Target, nucleoside deaminase from Halorubellus litoreus: MTDLDDFDHERHVREAFELAREATARGDEPFGSVLVRDDAVVMRESNRVNTADDVRRHPELHLAHRACRELDASERAETVMYTSTEPCPMCAGGMRTAGFARVVYSVAGDEIGDFTGEHPPVRAATILGDRTTVQGPVLNDQGRAIHEAFDW

Starting minibinder, 91 residues: RRKKREKKEKVSEEKASNGKTVEIWGNKNKYVILVRDEDGSLKLTIEEAEEAIKIFLRFAKERGLTNYDFKVSLVPYDDDGVLLFLKAKKR

This is the structural model for those sequences.
Amino acid sequence: MTDLDDFDHERHVREAFELAREATARGDEPFGSVLVRDDAVVMRESNRVNTADDVRRHPELHLAHRACRELDASERAETVMYTSTEPCPMCAGGMRTAGFARVVYSVAGDEIGDFTGEHPPVRAATILGDRTTVQGPVLNDQGRAIHEAFDW
Amino acid sequence: RRKKREKKEKVSEEKASNGKTVEIWGNKNKYVILVRDEDGSLKLTIEEAEEAIKIFLRFAKERGLTNYDFKVSLVPYDDDGVLLFLKAKKR
Repeated sequence: MTDLDDFDHERHVREAFELAREATARGDEPFGSVLVRDDAVVMRESNRVNTADDVRRHPELHLAHRACRELDASERAETVMYTSTEPCPMCAGGMRTAGFARVVYSVAGDEIGDFTGEHPPVRAATILGDRTTVQGPVLNDQGRAIHEAFDW
Repeated sequence: RRKKREKKEKVSEEKASNGKTVEIWGNKNKYVILVRDEDGSLKLTIEEAEEAIKIFLRFAKERGLTNYDFKVSLVPYDDDGVLLFLKAKKR
């Protein structure tokens, strides 16, 4: 098992950025996430809240749902999520249930609040506790550029 | 409460000289670019970004987009790569 600290964090965060941009092309907000095991991407999702008309279609929550259906608990415990933004409370709750080892984010929820006017009441780390390590920010300036370019 | 956004559909697709696909997504008020290759990567070289911009501008000319504001941003991605953001929004 590859040490989680030795994963290519920046590469995987950049893949989350690419998914975020794909979401905006469709008319969704710029959020993207990947699940990684042994330093290889095993699942990908982008935001579909607007185009699927479903407030639950955050990429983090949908990946947690898919992981619970497709991976067993030990596999999920070896999984790292890389995501363009810090998970909101809804997504953090789902991720806690899925039992991922770690989440790595680029842009904090409070920074997104600067664009949307909606600031999260609590950090993802508070919800995830000792179940899932929260690492970030990673490539914050590039992550912010995606949001600055987006028409909020 | 989140702001509702108009959906966009893919309205043009063209292979660039390097084999990557230049997609243009839009509706009656807005057009945006998305360039990708077979593995879904959106990373471009500077030369690829230049070609993609030219393809978008040709599309705009053919569609007569004369009352639109254009915005182009290039964001460094790694040593030799960029992300391209390009949109045309009706005034």

The site comprised a helical surface of the target, including Arg14, Glu18, Arg21, Glu22, Thr24 to Arg26, Asn50, Thr51 and Gln142 to Ala149, together with loop residues such as Gly27, Glu29, Phe150 and Asp151. All structures and binding effects were computed, and none was measured. Each design applied swaps to the best binder so far, termed the parent.

## Design 1

This design combined p.Lys7His, p.Asp78Val and p.Leu84Glu. Lys7 had contacted target Thr51, Leu84 had a backbone hydrogen bond with target Arg21, and Asp78 lacked a stable partner. Once swapped, the binder was predicted to grip far more loosely than the parent, which was kept. No reliable pose emerged, leaving the cause unassigned.

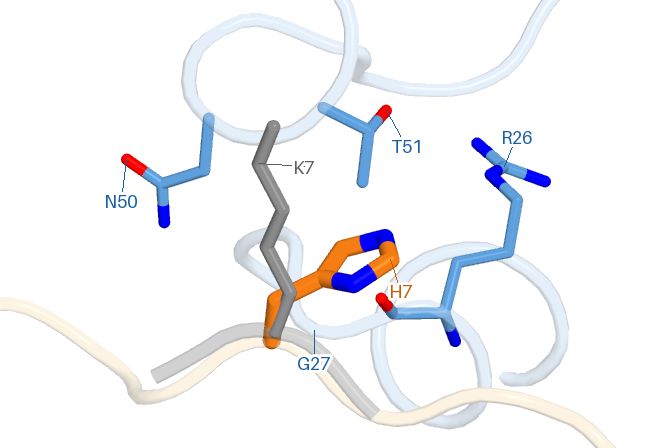
The p.Lys7His swap near target Asn50 and Thr51, with the old side chain gray, the new one orange and target residues blue. In every panel, a dashed line is a polar contact in that particular model; the text follows the consensus of the predictions, so the two can differ.

## Design 2

The swaps were p.Leu34Tyr and p.Leu83Tyr. Leu34 had grazed target Glu22 and Ala25, and Leu83 target Ile146. Carrying both, the binder was expected to attach far less firmly, and the parent stayed. Its placement was uncertain; two bulky rings may have crowded the interface.

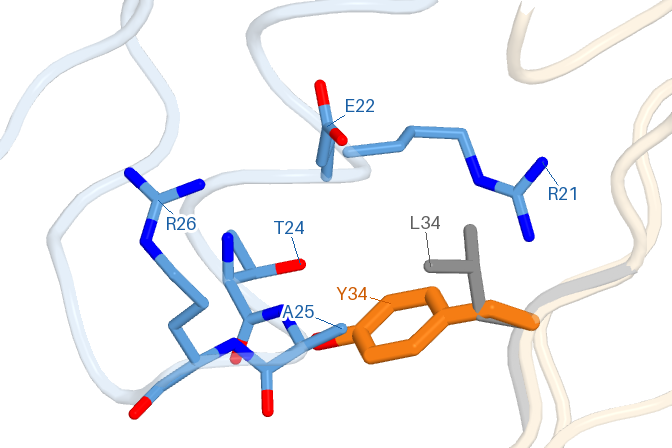
The p.Leu34Tyr swap, overlaid on the parent's pose, near target Arg21, Glu22 and Ala25.

## Design 3

Here p.Arg5Glu accompanied p.Trp25Asp and p.Ser41Val. Arg5 had engaged target Asn50, Phe150 and Asp151, Trp25 had rested on target Ala25 and Arg26, and Ser41 had skimmed target Glu18. The computed verdict was a large loss, and the swaps were discarded. No dependable pose was found. Possible causes included the removal of tryptophan packing and an acid placed near target Glu29 and Asp151.

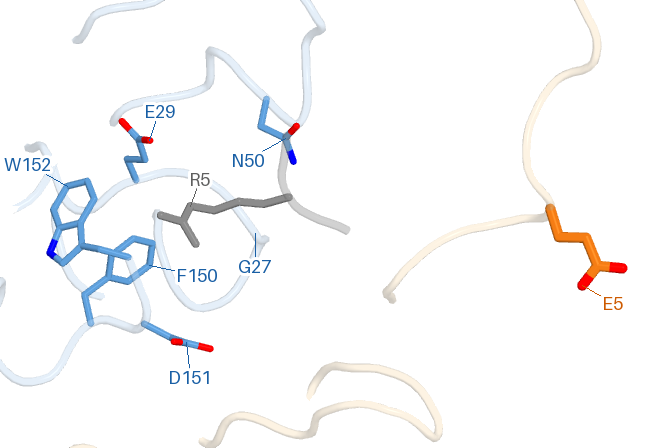
The p.Arg5Glu swap, overlaid on the parent's pose, near target Glu29, Phe150 and Asp151.

## Design 4

This design introduced p.Lys8Arg, p.Ser41His and p.Lys87Arg. Lys8 had contacted target Thr24, Ala25 and Arg26; Ser41 lay marginally against target Glu18, and Lys87 against target Ala149 and Asp151. Predicted affinity improved greatly, and the design became the parent.

Arg8 added a hydrogen bond to the backbone of target Ala25, His41 hydrogen-bonded to target Glu18, and Arg87 formed a salt bridge with target Asp151. Arginine's several hydrogen-bond donors plausibly suited these oxygen-rich surfaces, although no swap was isolated.

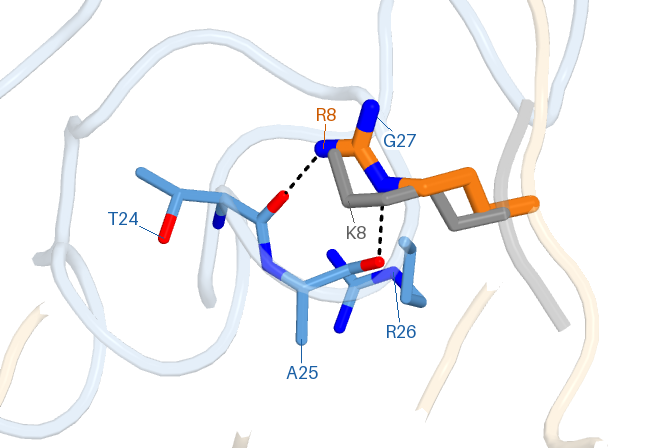
The p.Lys8Arg swap beside target Thr24, Ala25 and Arg26.

## Design 5

The swaps were p.Leu42Gln, p.Tyr77Trp and p.Leu83Met. Leu42 had packed against target Glu18, Arg21 and Glu22, Tyr77 had bonded to target Arg14 and Glu18, and Leu83 had brushed target Phe17, Glu18 and Arg21. Together they made for a better predicted binder, the next parent.

Gln42 hydrogen-bonded to target Glu18 and Arg21, Met83 settled against target Arg21 and Ile146, and Trp77 retained only packing on target Arg14. An amide both donates and accepts hydrogen bonds, which may have suited this mixed-charge patch.

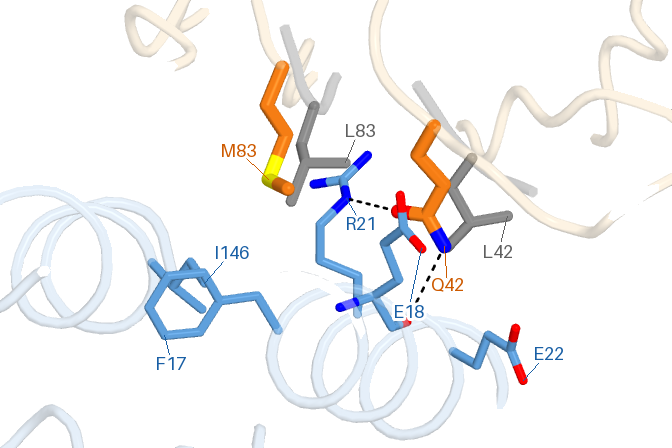
The p.Leu42Gln and p.Leu83Met swaps among target Glu18, Arg21 and Ile146.

## Design 6

This design paired p.Gln42Met with p.Arg87Met. Gln42 had linked target Glu18 and Arg21, and Arg87 had paired with target Asp151. With these swaps, the target was expected to be held about equally tightly, so the parent remained.

Met42 kept its backbone bond to target Glu18 and packed there and on Arg21, while Met87 lay against target Asp151. Packing may have offset the lost polar bonds.

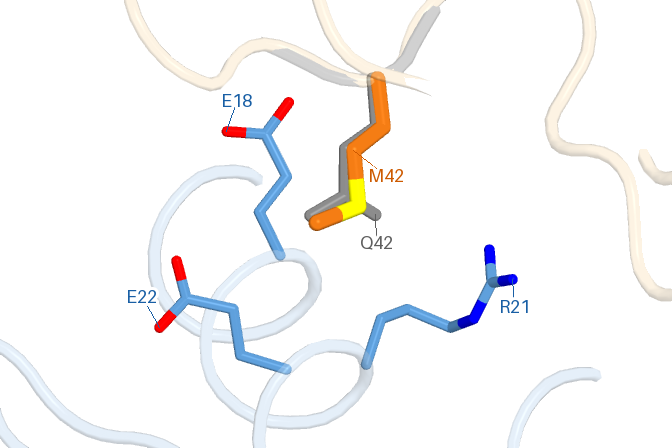
The p.Gln42Met swap beside target Glu18 and Arg21.

## Design 7

Here p.Thr66Asp accompanied the reversion p.Trp77Tyr. Thr66 had no lasting target contact, and Trp77 had rested on target Arg14. Once these were made, the modelled grip roughly matched that of the parent, which was retained.

Asp66 found no partner, while Tyr77 recovered its bonds to target Arg14 and Glu18. Either ring appeared adequate, suggesting that tryptophan had contributed little to the gain in design 5.

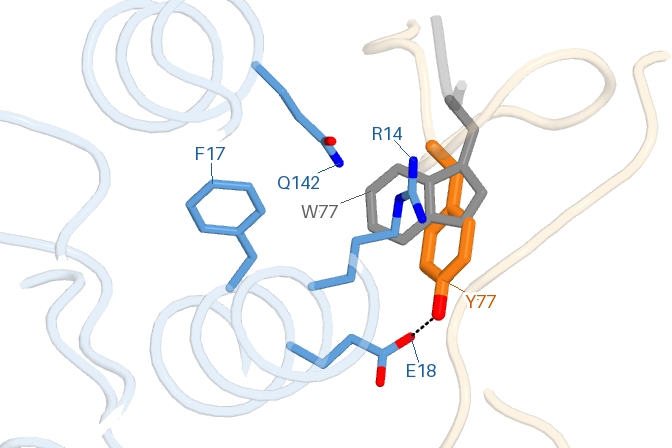
The p.Trp77Tyr swap near target Arg14 and Glu18.

## Design 8

The swaps were p.Arg5Val, p.Glu6Ser and p.Gln42Glu. Arg5 had reached target Glu29, Asn50, Phe150 and Asp151, Glu6 had grazed target Gly27 and Asn50, and Gln42 had bonded to target Glu18 and Arg21. Carrying them, the binder was predicted to attach less firmly and was set aside.

Val5 reached only target Gly27, and Ser6 remained peripheral. Glu42 gained a salt bridge with target Arg21 but lost a bond to the Glu18 backbone. Both the shortened residue 5 and a new acid beside the target's glutamates could have contributed.

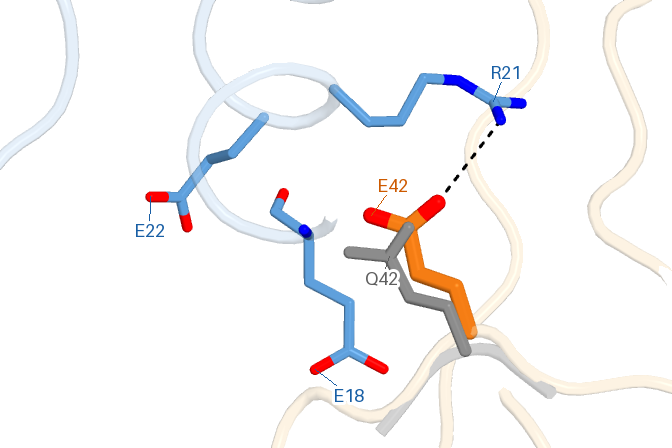
The p.Gln42Glu swap near target Glu18, Arg21 and Glu22.

## Design 9

This design combined p.Lys4Arg, p.Arg5Gln and p.Leu34Met. Lys4 had formed a salt bridge with target Asp53, Arg5 had spanned target Glu29, Asn50, Phe150 and Asp151, and Leu34 had touched target Glu22. The computed verdict was neutral, leaving the parent in place.

Both salt bridges, to target Asp53 and Glu29, disappeared, but Gln5 preserved arginine's other contacts, and Met34 added packing on target Arg21. Reach and hydrogen bonding therefore seemed more important than positive charge at position 5.

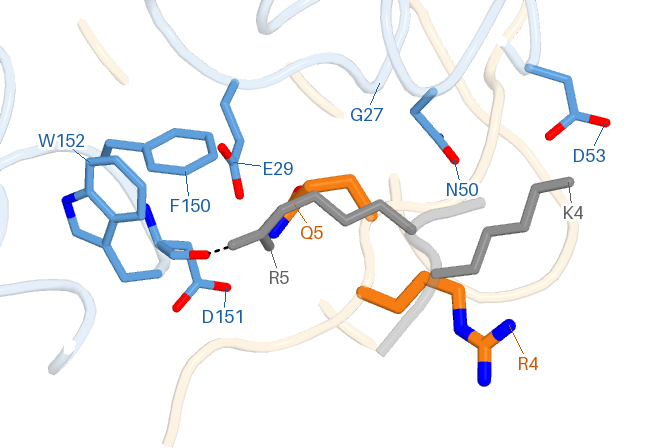
The p.Arg5Gln and p.Lys4Arg swaps near target Glu29, Asn50, Asp53 and Asp151.

## Design 10

The swaps were p.Lys7Pro and p.Ser73Met. Lys7 had packed on target Thr51 and bonded to its backbone; Ser73 had no consistent partner. Predicted affinity improved, and this design replaced the parent.

Pro7 made only glancing contacts, whereas Met73 covered target Ala145, Glu148 and Ala149. The salt bridge to target Asp151 passed from binder Arg87 to Lys89. Methionine may have buried the exposed alanines, and proline may have stiffened the loop, but their effects were not separated.

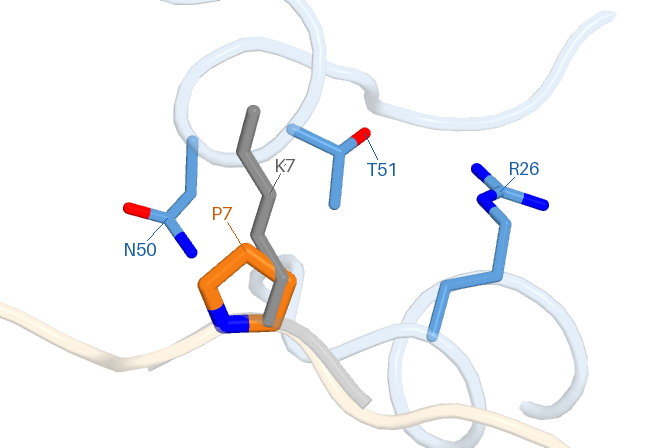
The p.Lys7Pro swap near target Arg26, Asn50 and Thr51.

## Design 11

This design introduced p.Arg8Tyr, p.Trp77Phe and p.Met83Phe. In the current parent, Arg8 bonded to the target backbone from Thr24 to Arg26, Trp77 engaged target Arg14, Glu18 and Gln142, and Met83 touched target Gln142. The swaps made for a worse predicted binder and were dropped.

Tyr8 packed on target Ala25 to Gly27 but lost the bonds to Thr24 and Ala25. Both phenylalanines lost contact with target Gln142, with Phe83 lying against target Phe17, Glu18 and Arg21. The added packing apparently failed to replace the hydrogen bonds.

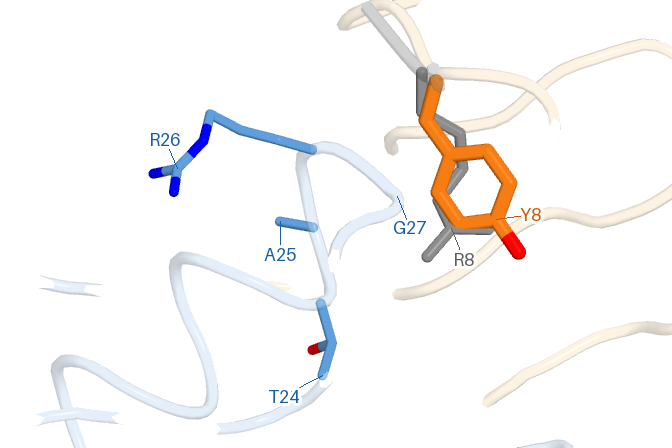
The p.Arg8Tyr swap beside target Thr24 to Gly27.

## Design 12

Here p.Arg5Thr accompanied p.Trp77Ala. Arg5 had contacted target Glu29, Asn50, Phe150 and Asp151, and Trp77 target Arg14, Glu18 and Gln142. With both swaps, the target was expected to be held more weakly, and the parent was kept.

Thr5, like valine earlier, reached only target Gly27, while Ala77 retained just a backbone bond to target Gln142. Either truncation could have explained the loss.

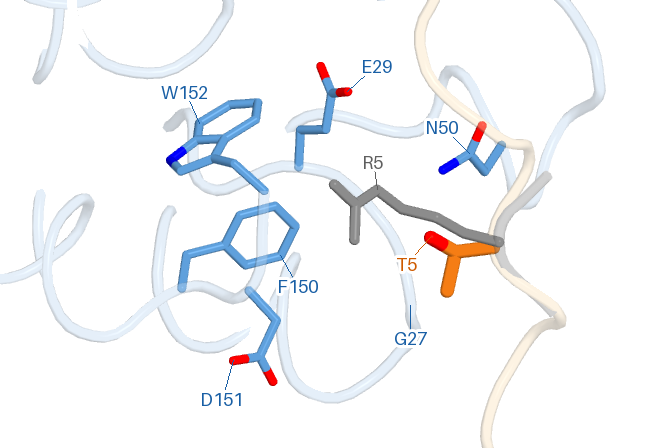
The p.Arg5Thr swap near target Gly27, Glu29 and Phe150.

## Design 13

The swaps were p.Arg1Leu and p.Arg87Ala. Arg1 had skimmed target Thr116, and Arg87 now only brushed target Ala149 and Asp151. Once swapped, the binder was predicted to grip about as tightly as the parent, which stayed.

Leu1 grazed target Glu118, and Ala87 had no stable contact. Arg87 seemed dispensable, perhaps because binder Lys30 and Lys89 already paired with target Asp151.

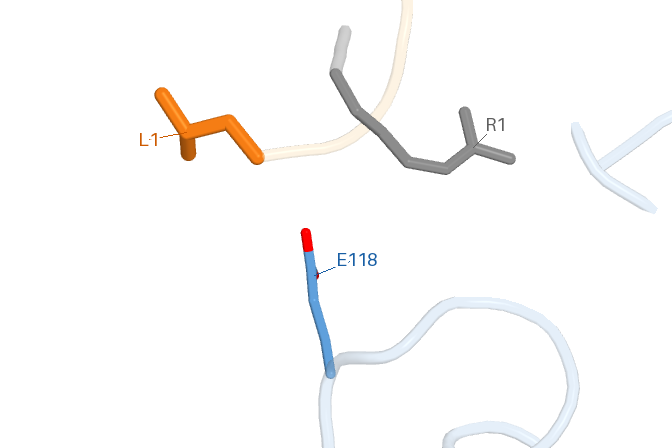
The p.Arg1Leu swap near target Glu118, with the parent overlaid on the new pose.

## Design 14

This design combined p.Val32Thr, p.Gln42Glu and p.Asp78Phe. Val32 had packed on target Ala25, Gln42 had bonded to target Glu18 and Arg21, and Asp78 had grazed target Arg14. Carrying these swaps, the binder was expected to attach far less firmly and was not retained.

Thr32 scarcely reached target Ala25, and Glu42 again paired with target Arg21. Phe78 packed on target Arg14 and Leu139, while binder Trp77 lost its hold on that arginine. Displacement by the new ring may have compounded the cost of an acid at position 42.

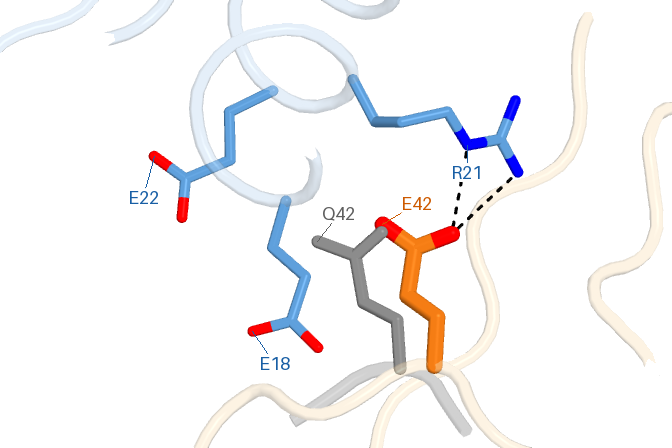
The p.Gln42Glu swap beside target Glu18, Arg21 and Glu22.

## Design 15

The swaps were p.Leu34Phe, p.His41Lys and p.Gln42Lys. Leu34 had rested on target Glu22, His41 now only skimmed target Glu18, and Gln42 had linked target Glu18 and Arg21. The computed verdict was a large loss, so the parent stood.

Phe34 packed on target Arg21 and Glu22, Lys41 remained marginal, and Lys42 lost all stable contact. Repulsion from target Arg21 was one possible cause; crowding was another, since both designs with a ring at position 34 had fared badly.

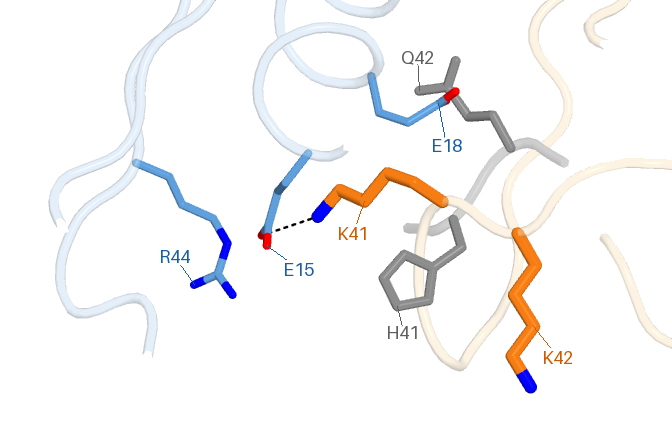
The p.Gln42Lys and p.His41Lys swaps near target Glu15, Glu18 and Arg44, with the parent overlaid on the new pose.

## Design 16

This design introduced p.Lys71Glu, p.Val75Ala and p.Phe85Ala. Lys71 had bonded to the backbone of target Glu148, Val75 had touched target Ala145, and Phe85 had covered target Arg21, Ile146 and Ala149. Predicted affinity was roughly maintained, and the parent was kept.

Glu71 had no partner, and both alanines made only faint contact. Small gains appeared elsewhere, including a bond from binder His41 to target Glu18, but the contacts did not clearly explain this tolerance.

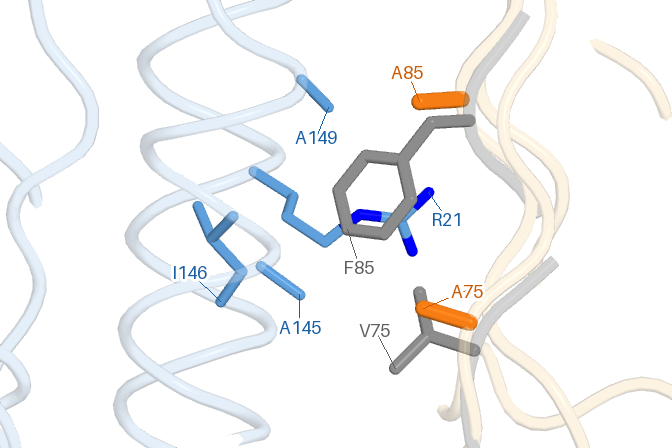
The p.Phe85Ala and p.Val75Ala swaps facing target Arg21, Ala145, Ile146 and Ala149.

## Design 17

The swaps were p.Pro7Glu, p.Arg36Tyr and p.Gln42Asn. Pro7 had brushed target Arg26, Asn50 and Thr51, Arg36 had formed a salt bridge with target Glu22, and Gln42 had bonded to target Glu18 and Arg21. They made for a worse predicted binder and were discarded.

Glu7 packed on target Thr51, Tyr36 lost contact, and the shorter Asn42 kept most of glutamine's interactions but missed a bond to the target Glu18 backbone. That bond, the lost salt bridge or a looser loop could each have mattered.

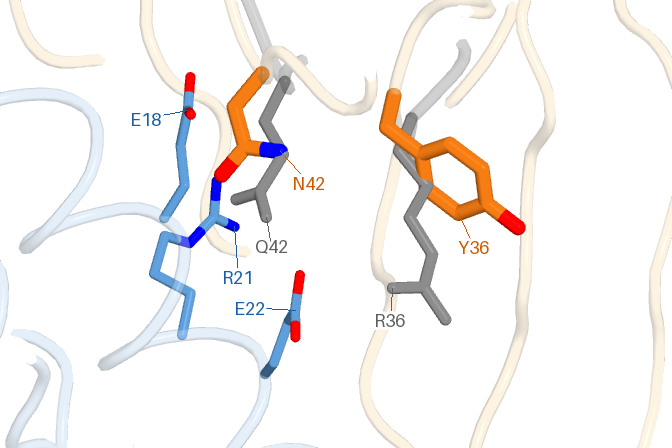
The p.Gln42Asn and p.Arg36Tyr swaps near target Glu18, Arg21 and Glu22.

## Final design and site preferences

Design 10 was the best overall: RRKKREPREKVSEEKASNGKTVEIWGNKNKYVILVRDEDGHQKLTIEEAEEAIKIFLRFAKERGLTNYDFKVMLVPWDDDGVMLFLRAKKR

It carried p.Lys7Pro, p.Lys8Arg, p.Ser41His, p.Leu42Gln, p.Ser73Met, p.Tyr77Trp, p.Leu83Met and p.Lys87Arg. It was predicted to bind far better than the starting design, with a confidently modelled interface.

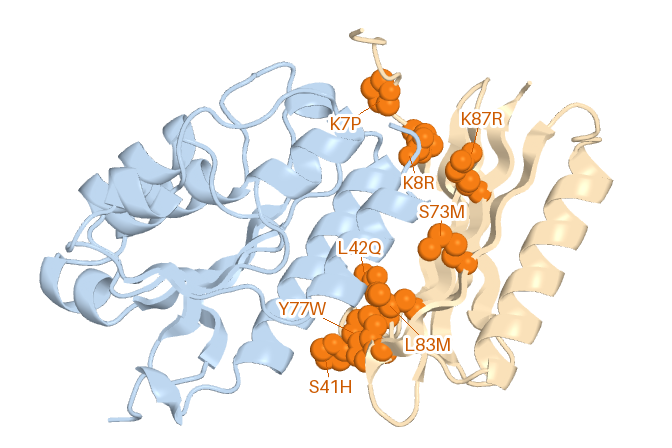
The final complex, with the target pale blue, the binder pale orange and side chains that differ from the start as orange spheres.

Because swaps were grouped, preferences at single positions remained inferences. In the binder's N-terminal loop, the predictions favored a long hydrogen-bonding side chain, arginine or glutamine, at position 5, and arginine at position 8 against the target backbone. Position 42 suited uncharged glutamine or methionine beside target Glu18 and Arg21. They also favored tryptophan or tyrosine at 77 against target Arg14, and methionine at 73 over target Ala145 and Ala149.

Binder Trp25 and Val32 covered target Ala25, Arg36 paired with target Glu22, and Lys30 and Lys89 paired with target Asp151. Positions 71, 75, 85 and 87 tolerated replacement. The predictions argued against short or acidic residues at position 5, either charge at 42, and aromatic rings at 34 or 83.